Interviewer: The target is a DUF5071 domain-containing protein from Lysinibacillus telephonicus, possibly a single domain of it: MKYILRKQFEEKHMIEAEKILNHLTLTSDNAEPHLLQLFQLLKDGKISLTNQIAEVMLRFPTEITPFLFDVFGNLEESVDLKAACLQLLVPNVPFFVKIALEDELQRIANNPTEEEKGINLDKKAHEVLNGFI

The starting binder is an antibody Fv: VH: DVQLQESGPSLVKPSQTLSLTCSVTGDSMRGALWSWIRKFPGNRLEYMGYVRRNGRTFYNPSLKSRISITRDTSKNQYYLDLNSVTTEDTATYYCANDYKIYWGQGTLVTVSA VL: DIVLTQSPATLSVTPGNSVSLSCRASQSVNRNLHWYQQKSHESPRLLIKYAETRASGIPSRFRGRGRGTRFRLSINSVETEDFGMYFCQQVSSRLTTFGGGTKLEIK

Structure prediction before any mutation:
């Protein structure tokens, strides 16, 4: 029962995410409200950050920067979301976004929480920082 | 909405220091690359450099050690000091936010005896 | 330094016609190129960010294209309010640079 309800819940939110992604793919106008909806689904854990979602988000690097600050600056944020952002978003954002995120990534690299250290997020942050020019 | 406003003298004598202030409203300086850009007569634009919230800077090598960019996060302000100016430093000076891609209104500074 | 060369230097057009402005980079900047409009005594107005994305509030007649070293800004059916200076900016490196500009003027 729990698995069946969880599967239906995940499918509902994936359908919602697909509608948002289709709008963002077809137009760049009024992207911010749709991006905010997508950010909330990600932060609430209702959807996972996939390669497909990341590719769409990277078309809006200015608009996703506050989301990245929220994710990395929140000690209670899901470490799985932080890891996905480090893998899929941060290496592919423009130079000025990378530099703007540097302080938050330094915190994770040098002063990780126990949860962050438990998934080696400090090592991942070091690897990402070493790739900055 | 976010606004950037330059302020400072419009006339500076040669050999003096040009000092400008950028006031930021409607946004915080968190995570920003706050920059100065100038436009010379003849429409040539020159990126001067930036300061980050943590105080780290980058300066255009063409300005060498004449330039200093600083900030005061409690006031939401950042500053330009350009030492030892000449008439060739006459330009319209803009503050700008690189990651949000905003420009201030600009202030013309004339360097003249 | 990454040099941006804009052409033509001046472009004369009758309102209602369409134009295309060019920006060429001395090395690849990927999609890290912005387009601005600047009218006399005004601050630069962001038109296109990251090569192809229109900034908020920019009419659909403005369209950016390009990647790497070759970029174009198209203006379909030029309106009288569109006359002024247009310049490109690369943001691929710490020292960002600007093109020399294209003046769009009435024919």
């Amino acid at each position: 029962m729990k698995y069946i309800l969880r599967k239906q819940f995940e499918e509902k939110h994936m359908i919602e995410a697909e509608k948002i992604l289709n709008h963002l793919t077809l137009t760049s106008d009024n992207a911010e409200p749709h991006l905010l909806q997508l950010f909330q689904l990600l932060k609430d854990g209702k959807i996972s950050l996939t390669n497909q979602i990341a590719e769409v988000m990277l078309r809006f690097p200015t608009e996703i920067t506050p989301f990245l600050f929220d994710v990395f600056g929140n000690l209670e944020e899901s470490v799985d979301l932080k890891a996905a952002c480090l893998q899929l978003l941060v290496p592919n954002v423009p130079f000025f976004v990378k530099i703007a995120l540097e302080d938050e990534l330094q915190r994770i690299a040098n002063n990780p929480t126990e949860e962050e250290k438990g998934i080696n997020l400090d090592k991942k942050a070091h690897e990402v920082l070493n790739g900055f020019i | 909405d976010v606004q950037l406003q330059e302020s400072g003298p419009s006339l500076v004598k040669p050999s003096q220091t040009l000092s400008l202030t950028c006031s930021v409203t409607g946004d915080s300086m968190r995570g920003a690359l706050w920059s100065w850009i100038r436009k010379f007569p003849g429409n040539r634009l020159e990126y001067m450099g930036y300061v980050r919230r943590n105080g780290r800077t980058f300066y255009n090598p063409s300005l060498k050690s004449r330039i200093s960019i600083t900030r005061d996060t409690s006031k939401n302000q950042y500053y330009l000091d350009l030492n030892s100016v000449t008439t060739e430093d006459t330009a319209t000076y803009y503050c700008a936010n690189d990651y949000k891609i905003y420009w201030g209104q600009g202030t013309l500074v004339t360097v003249s005896a | 330094d990454i040099v941006l060369t804009q052409s033509p230097a001046t472009l004369s057009v009758t309102p209602g016609n369409s134009v295309s402005l060019s920006c060429r980079a001395s090395q690849s900047v990927n999609r890290n190129l912005h387009w601005y409009q600047q009218k006399s005594h005004e601050s630069p107005r962001l038109l296109i960010k990251y090569a192809e994305t229109r900034a908020s509030g920019i009419p659909s007649r403005f369209r950016g294209r390009g990647r790497g070293t070759r970029f174009r800004l198209s203006i379909n059916s030029v309106e009288t309010e569109d006359f002024g200076m247009y310049f490109c900016q690369q943001v691929s490196s710490r020292l960002t640079t600007f093109g020399g500009g294209t003046k769009l003027e009435i024919k």

What is the site like?

Designer: It spans helices and loops, with hydrophobic Pro94, Phe95, Phe96 and Ile99 alongside charged residues such as Glu55, Arg59 and Lys98. All structures and binding effects here are computed, not measured. I label antibody residues heavy-chain or light-chain, numbered sequentially along each chain; unlabelled residues are the target's.

Interviewer: What does heavy-chain L33E do?

Designer: The leucine rests against Phe96. With glutamate, predicted affinity is about the same, so the starting design stays. Glutamate only grazes Phe96 and Ile99, while the backbone of light-chain Ser92 gains a hydrogen bond to Lys98, perhaps offsetting the lost packing.

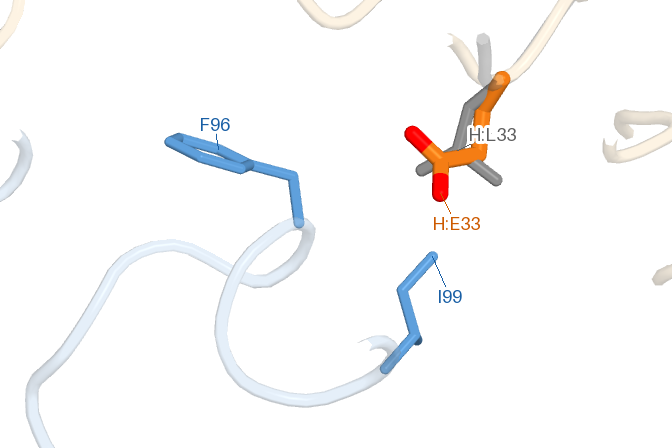
Heavy-chain L33E near Phe96 and Ile99, with the old binder overlaid on the new pose, the old side chain gray, the new one orange and target residues blue. The close-ups each come from a single predicted structure, whose polar contacts are dashed; the description keeps to bonds found in a majority of the models.

Interviewer: And heavy-chain F58Y + light-chain Y50H?

Designer: The phenylalanine has no stable target contact, while light-chain Tyr50 lies against Pro61, Pro94 and Phe96. The modelled interface improves greatly, making this the best design so far. Heavy-chain Tyr58 also lacks stable contact, and the histidine keeps only Pro61. Elsewhere, heavy-chain Asp98 meets Phe96, light-chain Asn32 hydrogen-bonds to the Val93 backbone, and the light-chain Ser92 backbone bonds to Lys98. The interface may settle differently, but neither mutation can be credited alone.

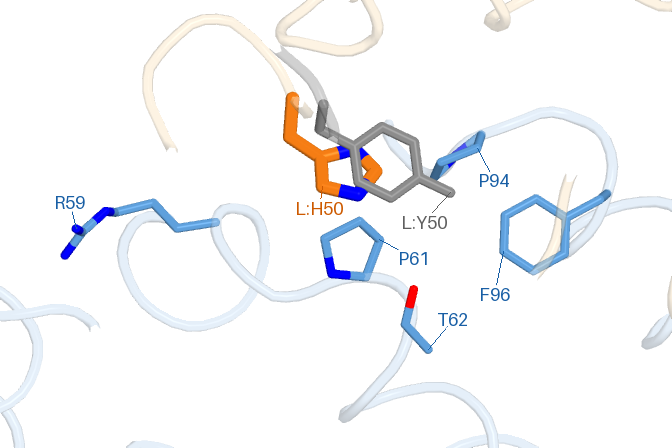
Light-chain Y50H with Arg59, Pro61, Thr62, Pro94 and Phe96.

Interviewer: What about light-chain N32S?

Designer: The asparagine hydrogen-bonds to the backbones of Asn92 and Val93 and touches Pro94. This variant scores level with the best design so far and is not kept. The shorter serine scarcely reaches those residues, suggesting that the bonds add little net benefit.

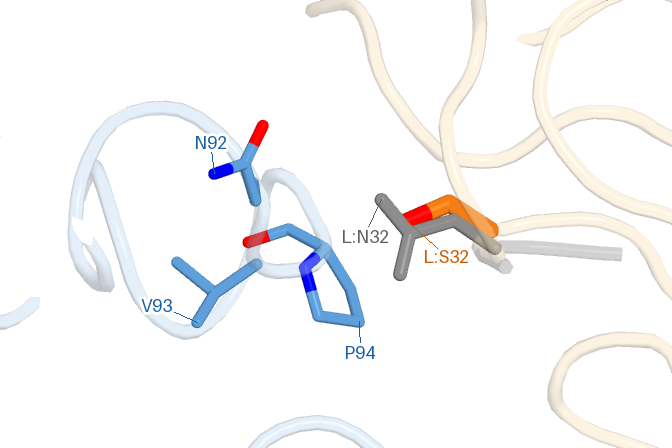
Light-chain N32S beside Asn92, Val93 and Pro94.

Interviewer: How does heavy-chain Y99L + light-chain R94W fare?

Designer: The tyrosine contacts Thr62 and Phe96; the arginine lies on Phe95 and shares a backbone hydrogen bond with Ile133. Predicted affinity is far lower, and both mutations are dropped. Leucine retains Phe96 and bonds to Thr62 through its backbone, while tryptophan contacts Phe95 and Ile133 without the backbone bond. Light-chain Val91 gains Pro94, but light-chain Ser92 loses Lys98. The bulky tryptophan may displace its loop, though the leucine could also be responsible.

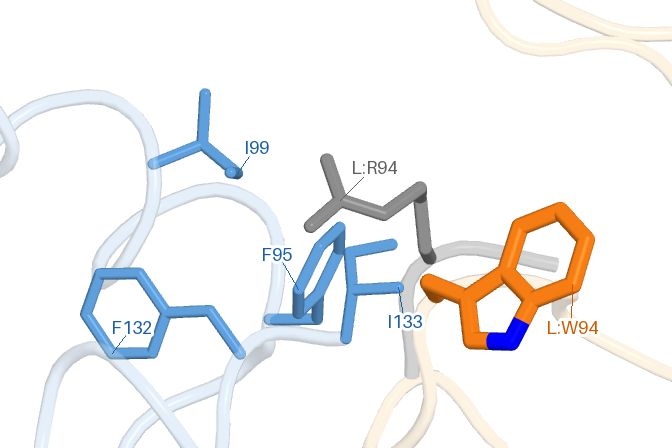
Light-chain R94W with Phe95, Ile99, Phe132 and Ile133.

Interviewer: What happens with heavy-chain L33K + D98R?

Designer: In the best design so far, the leucine touches Phe95, Phe96 and Ile99, and the aspartate touches Phe96. The variant is expected to be a much weaker binder and is discarded. It cannot be placed reliably on the target, so its contacts are unknown. Two long, positive side chains plausibly suit this hydrophobic patch poorly.

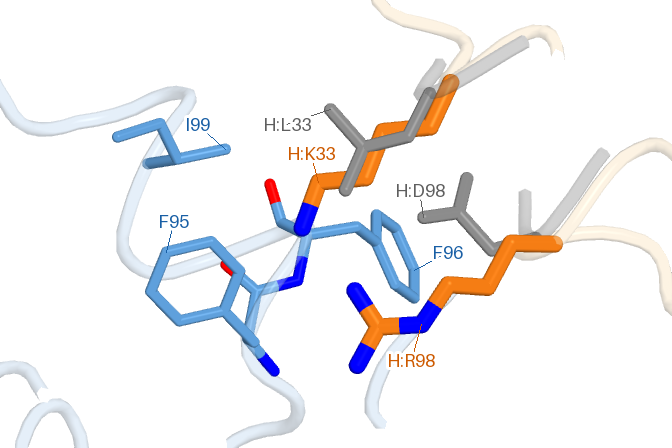
Heavy-chain L33K + D98R, overlaid on the earlier design's pose, near Phe95, Phe96 and Ile99.

Interviewer: And light-chain S93I?

Designer: The serine sits against Ile133. The modelled interface holds about steady, so serine stays. Isoleucine merely brushes Phe95, apparently finding little use for its extra nonpolar surface.

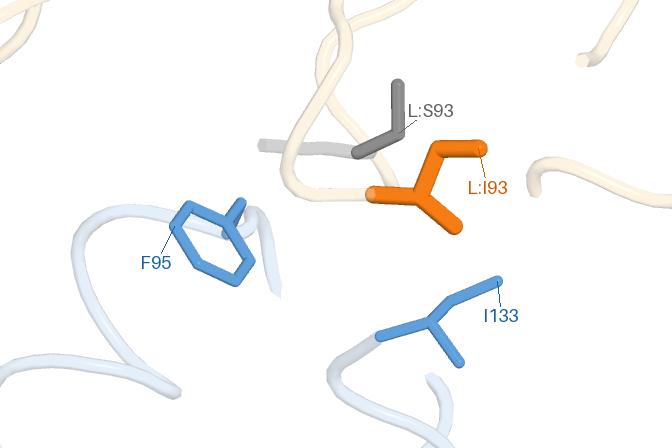
Light-chain S93I with Phe95 and Ile133.

Interviewer: What of heavy-chain Y50M + light-chain N32S?

Designer: This tyrosine presses on Phe95, and the asparagine engages Asn92, Val93 and Pro94. The pair scores below the best design so far and is set aside. Methionine only skims Phe95 and Ile99, and serine keeps just Pro94. Heavy-chain Leu33 also loses Phe95, and heavy-chain Asp98 loses Phe96. Since light-chain N32S alone is neutral, losing the aromatic ring is the likelier cause, by itself or in combination.

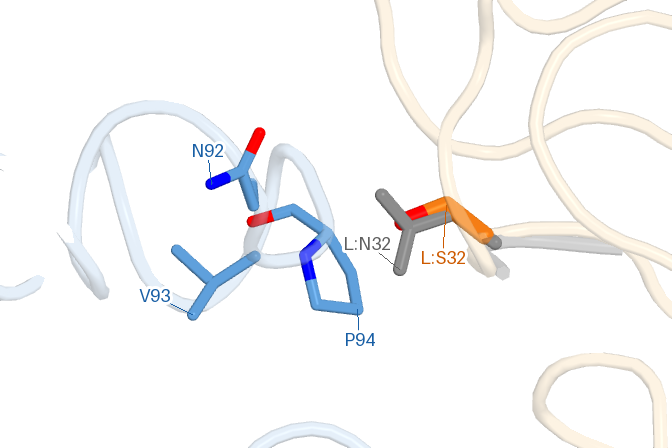
Light-chain N32S in the paired variant, with Asn92, Val93 and Pro94.

Interviewer: What does light-chain N30L + S92L do?

Designer: The asparagine touches Asn92, and the serine's backbone bonds to Lys98. Predicted affinity hardly moves, and neither mutation is kept. The leucines preserve both contacts, although light-chain Asn32 loses its bond to Val93. They seem to add no useful packing.

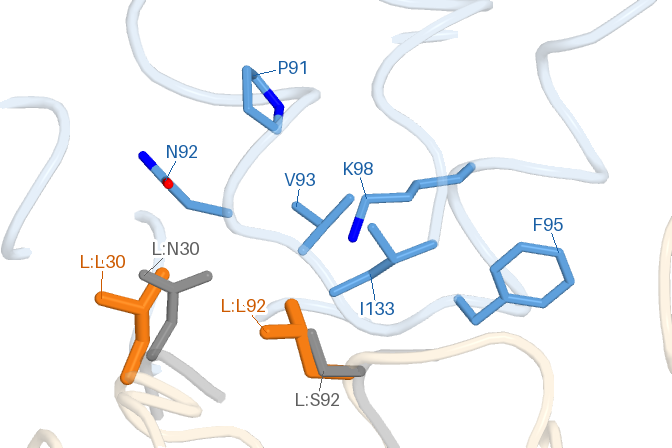
Light-chain N30L + S92L with Pro91, Asn92, Val93, Phe95, Lys98 and Ile133.

Interviewer: And light-chain N30L + R31H?

Designer: The asparagine contacts Asn92; the arginine forms a salt bridge with Glu55 and lies against Arg59. This variant scores about even, leaving the best design so far unchanged. Leucine keeps Asn92, while histidine hydrogen-bonds to Glu55 and still touches Arg59. New packing elsewhere on Ser28 and Pro94 may balance contacts lost with Val93, Phe95 and Lys98.

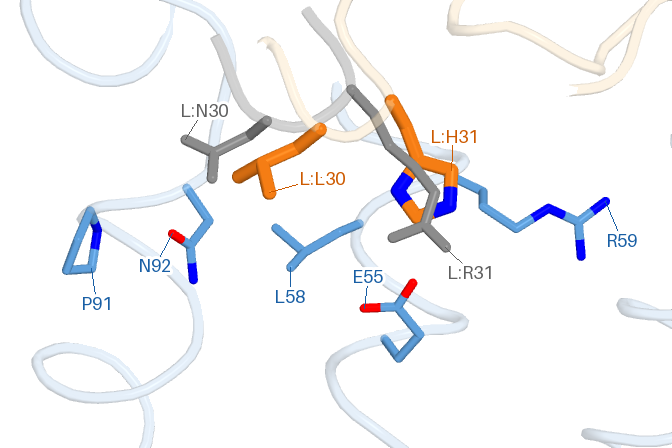
Light-chain N30L + R31H with Glu55, Leu58, Arg59, Pro91 and Asn92.

Interviewer: How about light-chain S92F?

Designer: The serine contributes its backbone bond to Lys98. With phenylalanine, predicted affinity is higher, and this becomes the best design so far. The ring settles against Asn92 and Ile133. The Lys98 bond goes, as do the contacts of heavy-chain Leu33 with Phe95 and light-chain Asn32 with Val93. The new packing, which leucine does not achieve here, probably outweighs those losses.

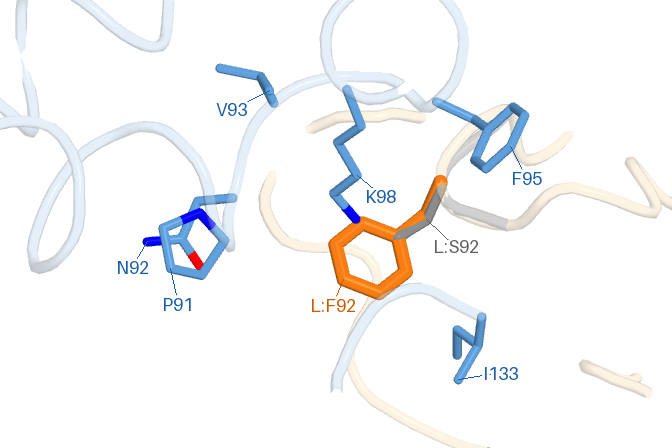
Light-chain S92F with Pro91, Asn92, Val93, Phe95, Lys98 and Ile133.

Interviewer: What happens with light-chain R31Y + H50Y?

Designer: The arginine pairs with Glu55 but lies against the similarly charged Arg59; the histidine touches Pro61. The variant is expected to be a stronger binder and becomes the best design so far. Light-chain Tyr31 lies on Leu58 and Arg59, and the restored light-chain Tyr50 covers Pro61 and Pro94. Light-chain Glu52 gains a salt bridge with Arg59, and light-chain Thr53 meets Ser28. Broader packing and less repulsion may both help, though neither mutation is isolated, and removing that charge in the earlier histidine variant brings no gain.

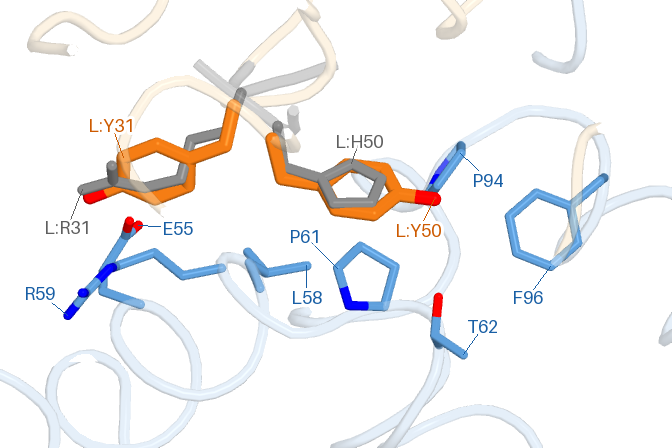
Light-chain R31Y + H50Y with Glu55, Leu58, Arg59, Pro61 and Pro94.

Interviewer: And heavy-chain R30S?

Designer: The arginine leans on Phe69. Predicted affinity is essentially unchanged, so arginine stays. Serine makes no lasting contact, which suggests this interaction is dispensable.

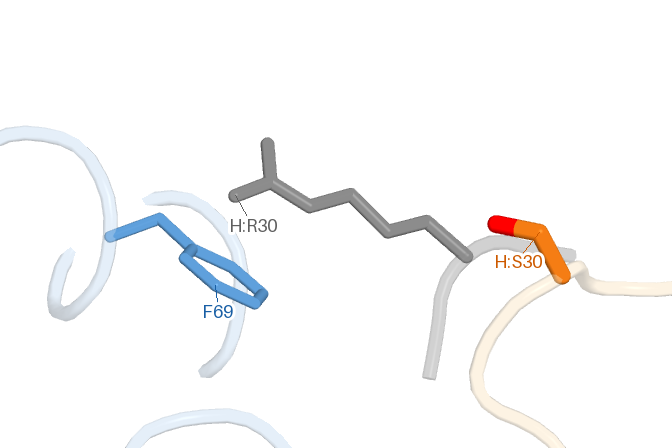
Heavy-chain R30S with Phe69.

Interviewer: How does heavy-chain Y50F + Y99R fare?

Designer: The first tyrosine contacts Phe95, the second Thr62 and Phe96. The variant scores on a par with the best design so far and is not adopted. Phenylalanine touches Phe95 and Ile99, and arginine keeps Phe96. Packing appears elsewhere on Ile99 and Ile133, while the Phe69 contact disappears. Retaining a ring against Phe95 may explain why this pair is tolerated where the methionine pair is not.

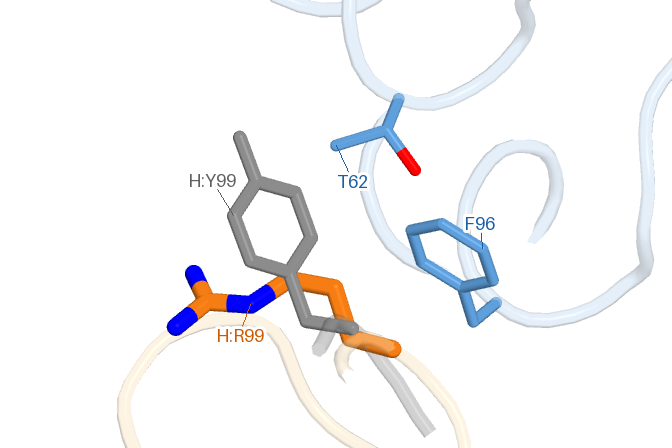
Heavy-chain Y99R with Thr62 and Phe96.

Interviewer: What about light-chain E52Q?

Designer: The glutamate forms the salt bridge with Arg59. The modelled interface is about as good as before, and glutamate stays. Glutamine hardly reaches Arg59, so the bridge probably contributes little, as is common when water competes for charged groups.

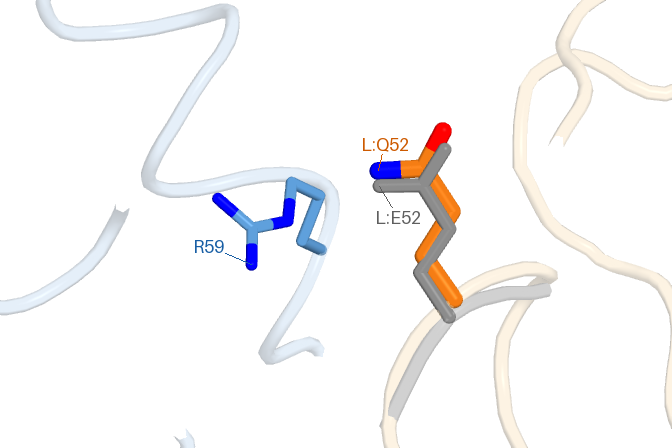
Light-chain E52Q with Arg59.

Interviewer: Which design is best overall?

Designer: The one carrying heavy-chain F58Y and light-chain R31Y + S92F, with light-chain position 50 back at tyrosine. Its predicted affinity is far higher than the starting design's, and its interface is modelled with confidence: VH: DVQLQESGPSLVKPSQTLSLTCSVTGDSMRGALWSWIRKFPGNRLEYMGYVRRNGRTYYNPSLKSRISITRDTSKNQYYLDLNSVTTEDTATYYCANDYKIYWGQGTLVTVSA VL: DIVLTQSPATLSVTPGNSVSLSCRASQSVNYNLHWYQQKSHESPRLLIKYAETRASGIPSRFRGRGRGTRFRLSINSVETEDFGMYFCQQVFSRLTTFGGGTKLEIK

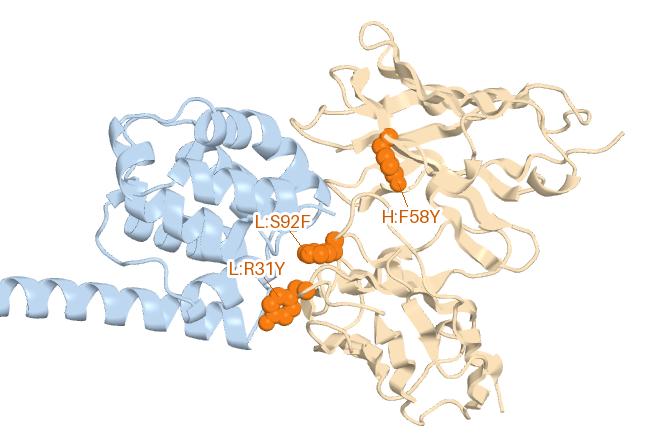
The whole final complex, with the target pale blue, the binder pale orange and side chains that differ from the start as orange spheres.

Interviewer: What does this target want from a binder?

Designer: The predictions favor aromatic and nonpolar packing around Pro94, Phe95 and Phe96. That means a ring at heavy-chain position 50 against Phe95, with heavy-chain Leu33, Asp98 and Tyr99 around Phe96. They also favor light-chain Phe92 against Asn92 and Ile133, the only gain traced to a single mutation, and light-chain Tyr31 and Tyr50 together over Leu58, Arg59, Pro61 and Pro94. Light-chain Arg94 supplies packing on Phe95 and a backbone bond to Ile133. Heavy-chain Tyr58 accompanies the largest gain, though its contacts offer no explanation.

The Arg59 salt bridge and the Phe69 contact appear optional. The predictions argue against paired positive charges at heavy-chain positions 33 and 98, against heavy-chain Y99L + light-chain R94W, and probably against giving up the ring that meets Phe95.